The target is holo-[acyl-carrier-protein] synthase from Eubacteriales.

Target sequence: MIYGIGVDMVDISEFENLVKKLGKCFIEATFTKKEVELSVQHPEPIRFLAERFAVKEAVFKAIAHHTKAKTFDFRIVETLDDEARKPYVSINDSFKLIVEEAGICSIMVSLAKEKDYTIAFVIAQGA

Starting minibinder: NALEELKRLVQFDDDSVRKMARRYLPLISNVEEISGDNGVGSPSVFEELAKFLLKRLRRFEDSIR

Predicted structure:
């Protein structure tokens, strides 16, 4: 059963300007070490991180009404690449507690981009 | 300023916009903590993040009207 959907769009130039102004403190507060490691392997690391920021936002929008958490750290939602380089939302230990509370058994993500924007689309499914 | 507006939005309400605002304030606090561990952070850095997040929140608010 579909429990929620979430869509988020990020203006890449706005995101790049933010990273330029805030530097690594923003990156460390927002992204996991694994996400940062993947980004440096990408031809456009900041665009890669903007995509992952959009996923974090889209996941929250998809599941927020199913969770009682008062705070929802950005680093809890981690997007990695599988062996085929397809993005997926990792169910790490921290996120597992939230998805179990919400009754969610899977989270699917799709990314799209245009020259100035990136879009993340998320479906959260439960039993 | 943007930080004060975000703080106002998290008070007393439980709609989608305020749920997002409640998530944004800890992000700013986390940046503050990391900056403090490496030195004193500039207040303007935190206001720039708050401006970015508030702008996103306003766009979201408009999209659900």
């Amino acid at each position: 059963m579909i429990y929620g959907i979430g869509v988020d769009m990020v203006d890449i130039s706005e995101f790049e300007n933010l990273v330029k102004k805030l530097g690594k403190c923003f990156i460390e507060a927002t992204f996991t070490k694994k996400e940062v490691e993947l980004s440096v392997q990408h031809p456009e690391p900041i665009r890669f991180l903007a995509e992952r920021f959009a996923v974090k936002e889209a996941v929250f929008k998809a599941i927020a009404h199913h969770t009682k958490a008062k705070t929802f750290d950005f680093r809890i939602v981690e997007t990695l690449d599988d062996e085929a380089r397809k993005p997926y939302v990792s169910i790490n230990d921290s996120f597992k507690l939230i998805v179990e509370e919400a009754g969610i058994c899977s989270i699917m993500v799709s990314l799209a981009k245009e020259k100035d924007y990136t879009i993340a689309f998320v479906i959260a499914q439960g039993a | 300023n943007a930080l004060e507006e975000l703080k106002r939005l998290v008070q007393f309400d439980d709609d989608s916009v305020r749920k997002m605002a409640r998530r944004y304030l800890p992000l700013i606090s986390n940046v503050e903590e990391i900056s403090g561990d490496n030195g004193v952070g500039s207040p303007s850095v935190f206001e720039e993040l708050a401006k970015f997040l508030l702008k996103r929140l306003r766009r979201f608010e408009d999209s659900i009207r």

All structures and binding changes described here are computed predictions, with none measured in the lab.

## Trial 1

N38Q + L49A in the binder has a negative predicted effect. L49, on helix 3, packs against target L18, L22 and F26, whereas alanine only grazes the leucines. Loop residue 38 stays peripheral, so the lost hydrophobic packing is the likelier cause. The starting design remains the parent, the best design so far.

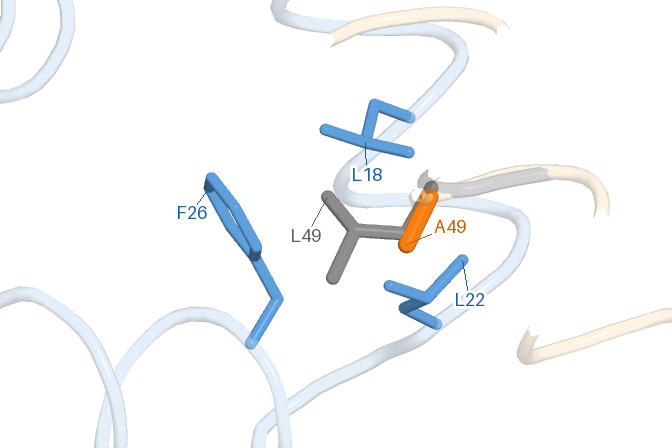
L49A beside target L18, L22 and F26, with the old side chain gray, the new one orange and target residues blue. These views use one predicted model apiece and draw its polar contacts as dashes; some don't hold up in repeat predictions, and the text doesn't count them.

## Trial 2

For N30D + F52L, the predicted effect is strongly negative, and the binder cannot be placed reliably. In the parent, helix 2's N30 hydrogen-bonds to target D73, and helix 3's F52 rests against target E14, F15, L18 and F53. Aspartate could repel D73, and leucine may underfill the ring's space.

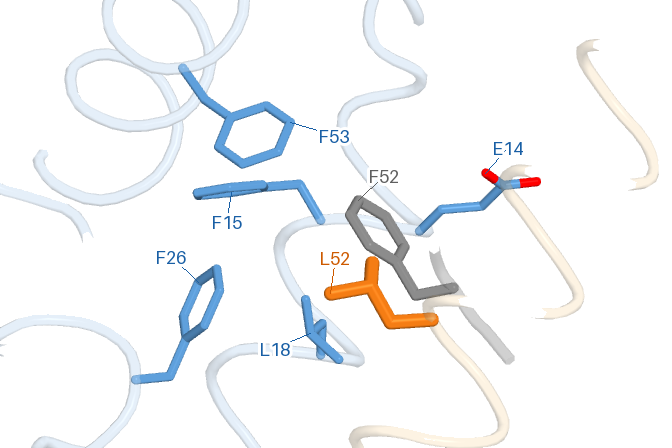
F52L overlaid on the parent's pose, with target E14, F15, L18 and F53.

## Trial 3

M20F + Y24Q, both on helix 2, is also strongly negative in prediction, leaving no trustworthy pose. The parent's M20 lies against target F60 and K61, while Y24 hydrogen-bonds to target E57 and packs on F74. Glutamine cannot reproduce that aromatic packing, though the stiffer F20 may share the blame.

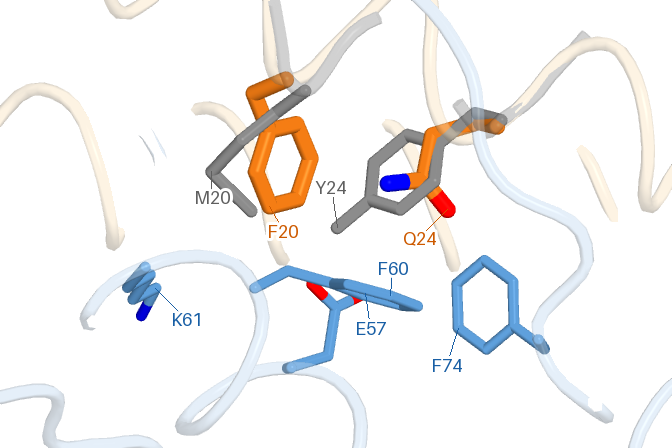
M20F + Y24Q near target E57, F60, K61 and F74.

## Trial 4

With Y24R + R56T comes another large negative predicted effect. The binding arrangement becomes uncertain. In the parent, R56 on helix 3 forms salt bridges with target D8 and E57 and hydrogen-bonds to the M9 backbone. Threonine lacks the reach and charge for this, and Y24's ring disappears too.

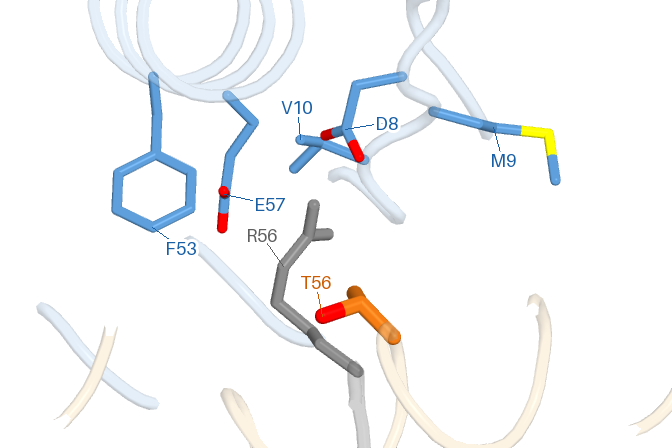
R56T near target D8, M9, V10, F53 and E57.

## Trial 5

The predicted effect of L53F + R59F is sharply negative. On helix 3, the new phenylalanine at 53 improves contact with the target's own F53, but position 59 gives up its salt bridge to target E14. Binder R23 also loses a hydrogen bond to the target K56 backbone. These polar losses may outweigh the added packing.

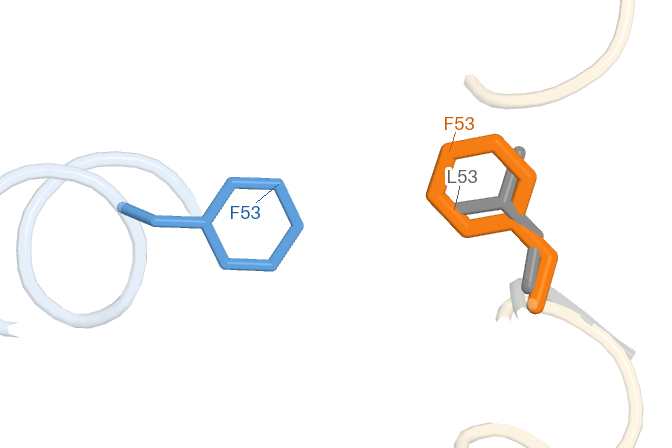
Binder L53F beside target F53.

## Trial 6

R23Y + F52L gives a strongly negative predicted effect, with no dependable pose. Tyrosine cannot keep the salt bridge from R23, on helix 2, to target E57. F52L also appeared in trial 2, which casts suspicion on it without isolating it.

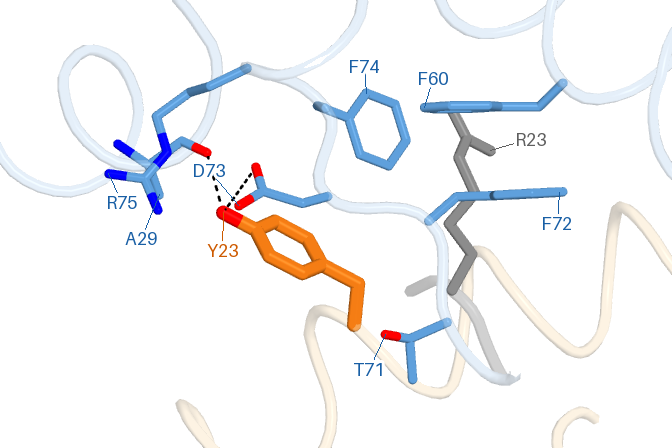
R23Y among target F60, T71, F72, D73 and F74.

## Trial 7

R23D + P26L has a positive predicted effect and becomes the parent. D23 gives up the E57 salt bridge but packs on target T71 and F72, keeping a hydrogen bond to the F72 backbone. L26 packs on target D73, where proline touched T71.

Binder K19 and M20 leave target F60, while K19 reaches F72 and binder R22 hydrogen-bonds to the target K70 backbone. Helix 2 seems to settle along this target loop, perhaps helped by losing a proline, which tends to distort helices. Neither substitution can be credited alone.

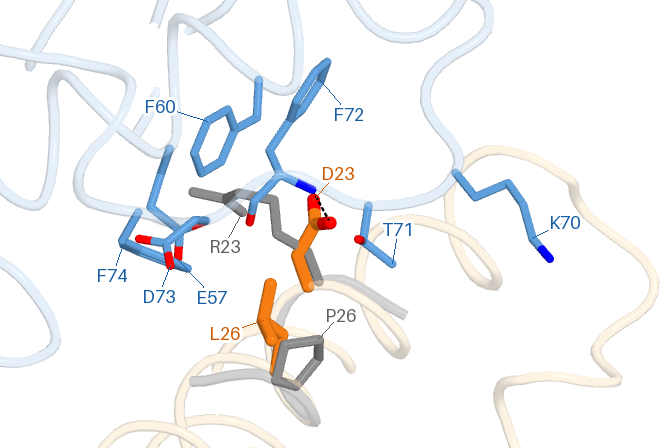
R23D + P26L with target E57, F60 and K70 through F74.

## Trial 8

Y24Q + F52W comes out negative in prediction. Q24 loses the hydrogen bond to target E57 and only brushes F74. W52 keeps most of the old packing and hydrogen-bonds to target E14, but binder R22 loses its bond to the target loop. The missing tyrosine ring is a plausible cause.

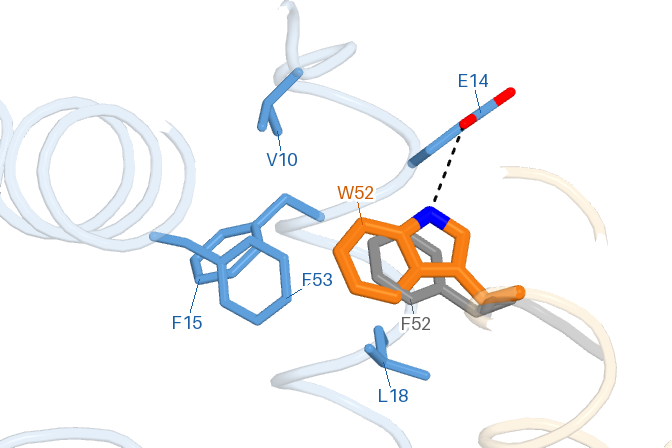
F52W among target V10, E14, F15, L18 and F53.

## Trial 9

For L26K + N30R, the predicted effect is negative. K26 only skims the target loop. R30 packs on target A29 but loses the hydrogen bond to D73 and approaches the like-charged target R75. With acid and base both nearby, neutral asparagine may suit this spot better than either charge.

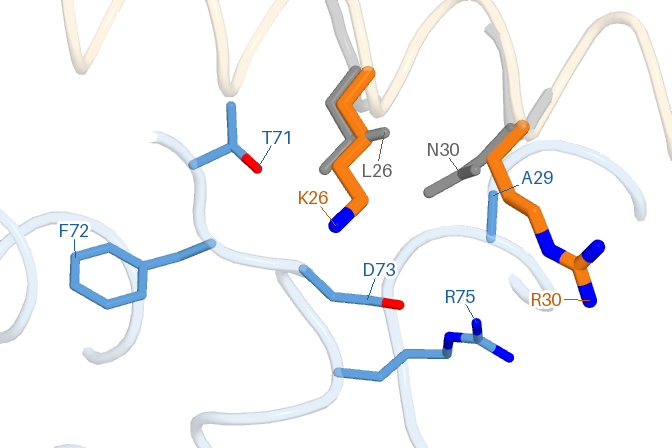
L26K + N30R near target A29, T71, F72, D73 and R75.

## Trial 10

G41I + V45N yields a positive predicted effect, and both substitutions carry forward into the new parent. G41, in a binder loop, made no lasting contact, whereas isoleucine packs on target L22 and C25. On helix 3, N45 trades valine's packing on L22 for a hydrogen bond to the target K21 backbone. The pair plausibly keeps L22 covered while extending the interface.

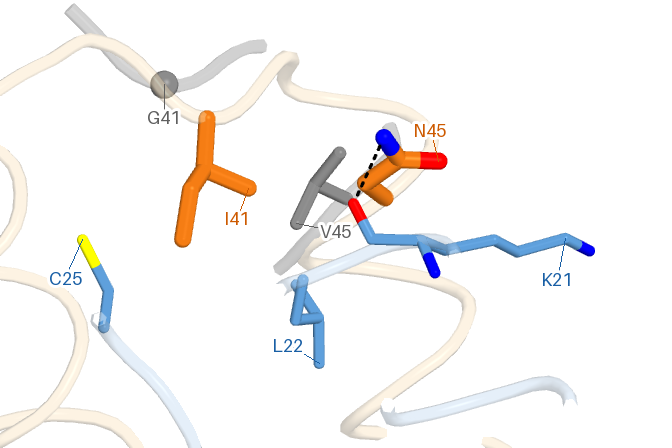
G41I + V45N beside target K21, L22 and C25.

## Trial 11

L49F + F52W is strongly negative in prediction, and the binder's position becomes unclear. Both original residues pack against target L18. Enlarging them together may crowd that shared hydrophobic surface.

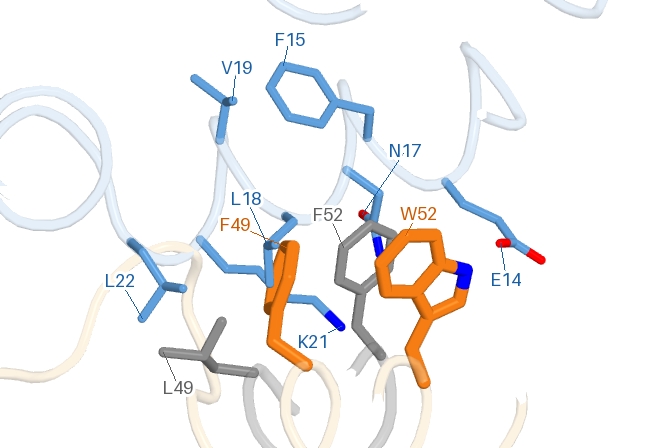
L49F + F52W overlaid on the parent's pose, near target E14, F15, L18 and L22.

## Trial 12

Y24Q + L49F likewise has a large negative predicted effect. No reliable pose emerges. Y24Q and F52W together retained one in trial 8, albeit on an earlier parent, yet each loses it alongside L49F. This suggests a rigid ring fits poorly against target L18, L22 and F26.

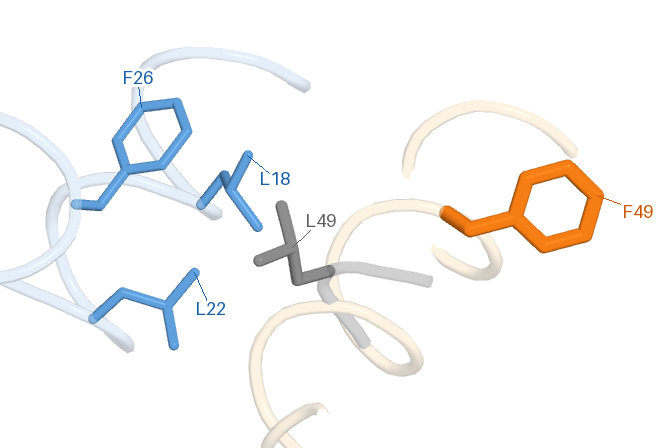
L49F overlaid on the parent's pose, with target L18, L22 and F26.

## Trial 13

The predicted effect of Y24W + E48D is strongly negative. W24 still hydrogen-bonds to target E57 and packs on F74, losing only the packing on E57. D48, on helix 3, keeps the salt bridge to target K21. Such similar contacts do not explain the drop.

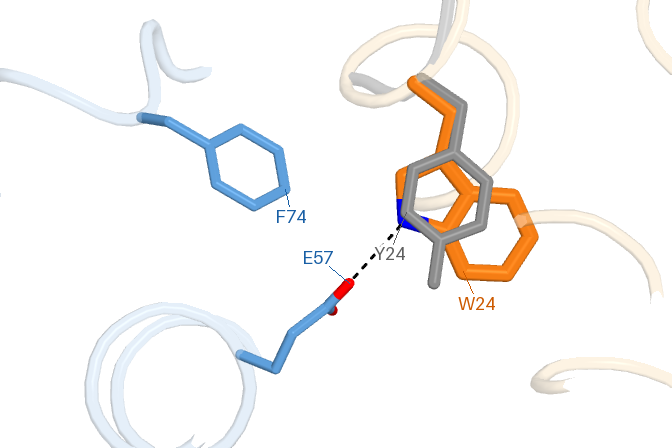
Y24W beside target E57 and F74.

## Trial 14

I34N + R56F produces a large negative predicted effect. On helix 2, N34 hydrogen-bonds to the target C25 backbone but surrenders isoleucine's packing on E28 and A29. F56 packs against target D8, V10, F53 and E57 without forming salt bridges. As in trial 4, leaving the acids without their arginine partner may be costly.

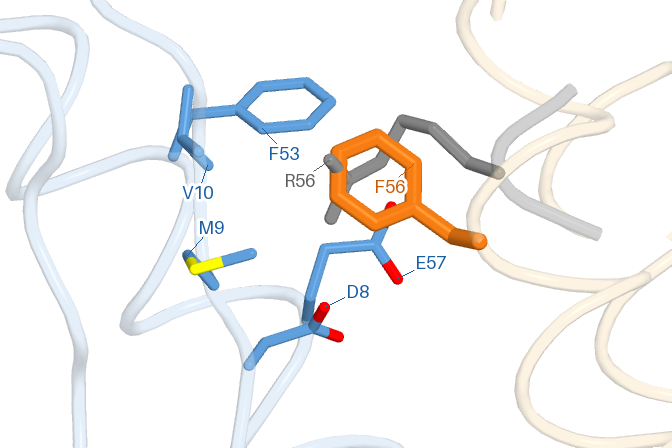
R56F among target D8, M9, V10, F53 and E57.

## Trial 15

With R22P + D23Q, the prediction is strongly negative. Q23 keeps the hydrogen bond to the target F72 backbone, but P22 loses its contact with target K70, and binder L26 comes off target D73. Proline may also distort helix 2 just where it meets the loop.

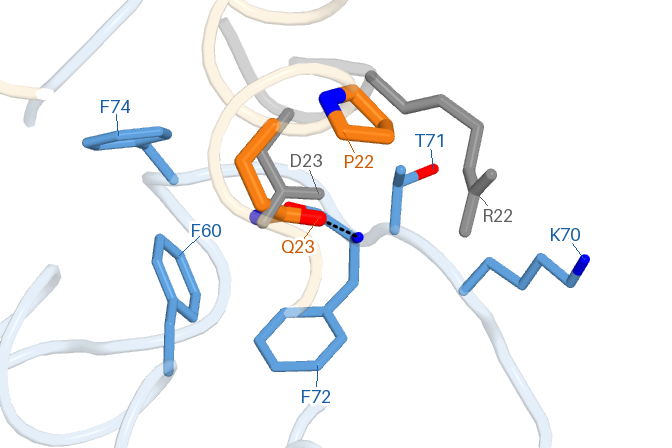
R22P + D23Q near target F60, K70, T71, F72 and F74.

## Trial 16

S16D + L49M has a neutral predicted effect, so the parent stays. D16, on helix 2, gains a hydrogen bond to target H65, and M49 covers target L18, L22 and F26 as leucine did. Flexible methionine appears to fit where alanine seemed too small and phenylalanine too bulky.

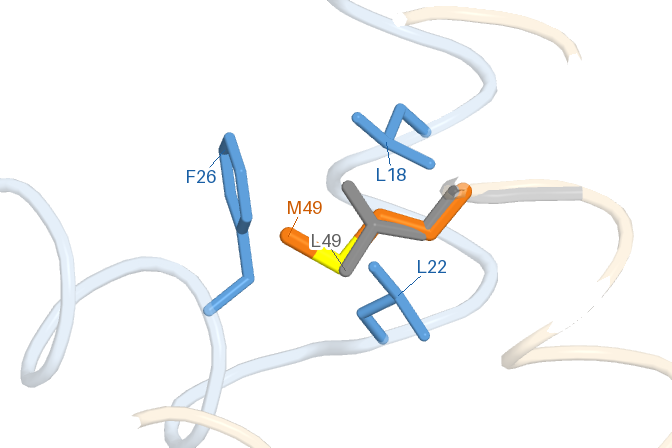
L49M against target L18, L22 and F26.

## Trial 17

For S35Y + F52M, the predicted effect is negative. Y35, on helix 2, packs on target C25 just as serine did. M52 keeps target L18 but loses E14, F15 and F53, suggesting that this site needs the breadth of a phenyl ring.

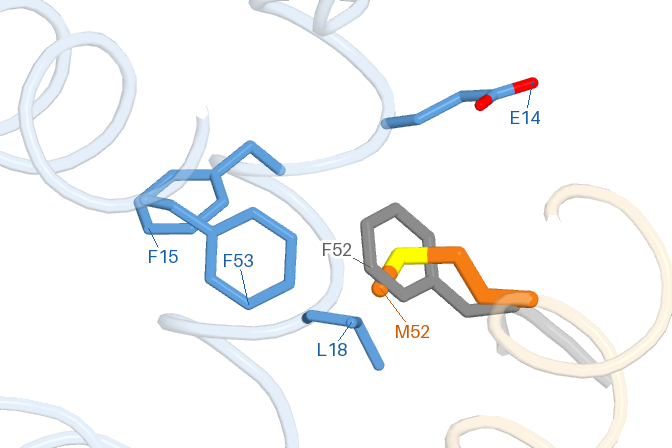
F52M with target E14, F15, L18 and F53.

## Trial 18

R22E + Y24W is strongly negative in prediction. E22 touches target T71 but cannot donate arginine's side-chain hydrogen bond to the K70 backbone. W24 behaves as in trial 13, and the repeated drop hints that tryptophan is a poor stand-in for tyrosine.

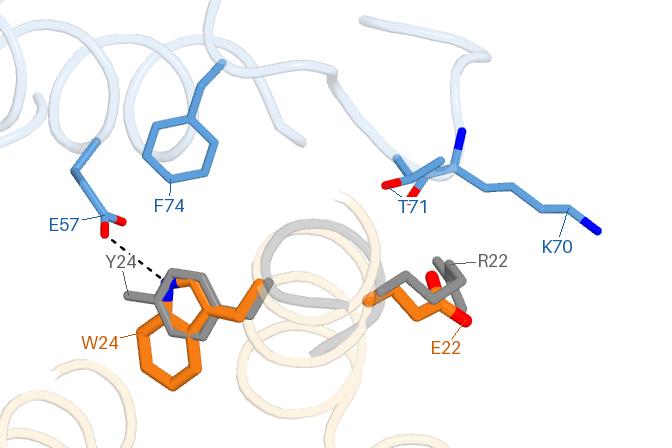
R22E + Y24W near target E57, K70, T71 and F74.

## Trial 19

F60Y + R65Q leaves predicted binding essentially unchanged, and neither substitution is kept. Binder residue 60, on helix 3, loosens its contact with target K61, while the binder's terminal residue 65 has no persistent contact in either form. Both appear peripheral.

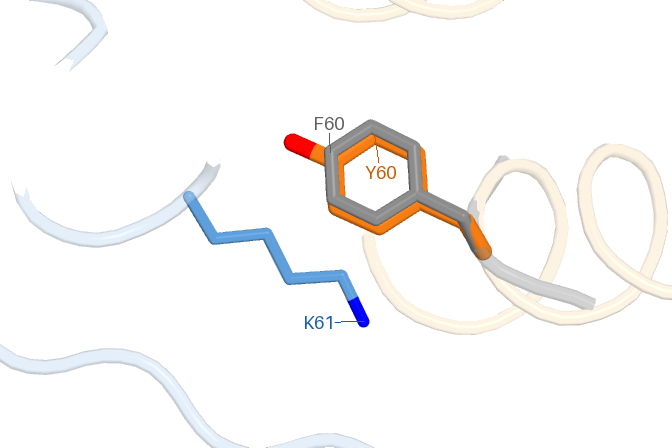
Binder F60Y beside target K61.

## What the target wants

The best design comes from trial 10 and carries R23D + P26L + G41I + V45N. It has a confidently modelled interface and a large positive predicted effect relative to the start.

Final sequence: NALEELKRLVQFDDDSVRKMARDYLLLISNVEEISGDNGVISPSNFEELAKFLLKRLRRFEDSIR

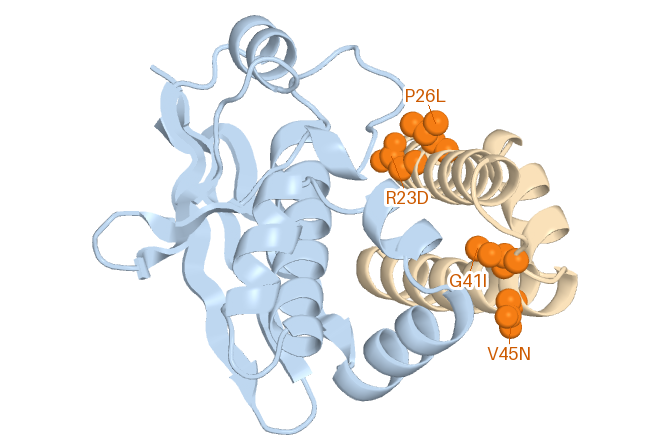
The final complex, with the target pale blue, the binder pale orange and side chains changed from the start as orange spheres.

The predictions favor closely fitted hydrophobic side chains on the target surface around F15, L18, L22, C25 and F26: phenylalanine at binder position 52, leucine or methionine at 49, and isoleucine at 41, paired with asparagine at 45. Binder L27, V31 and I34 continue the packing around target A29.

They also favor tyrosine at binder position 24 against target E57 and F74, and arginine at 56 for target D8 and E57. Binder E48 and K55 complement target K21 and E14. Along the target loop from K70 to D73, the preferred binder set is R22, D23, L26 and a neutral N30, combining packing with hydrogen bonds.

Since every substitution came with a partner, individual preferences remain inferences. On that footing, the predictions argue against shrinking 49 or giving it a ring, replacing Y24 or F52, charging 30, putting proline at 22, and trading R56 or R59 for uncharged residues.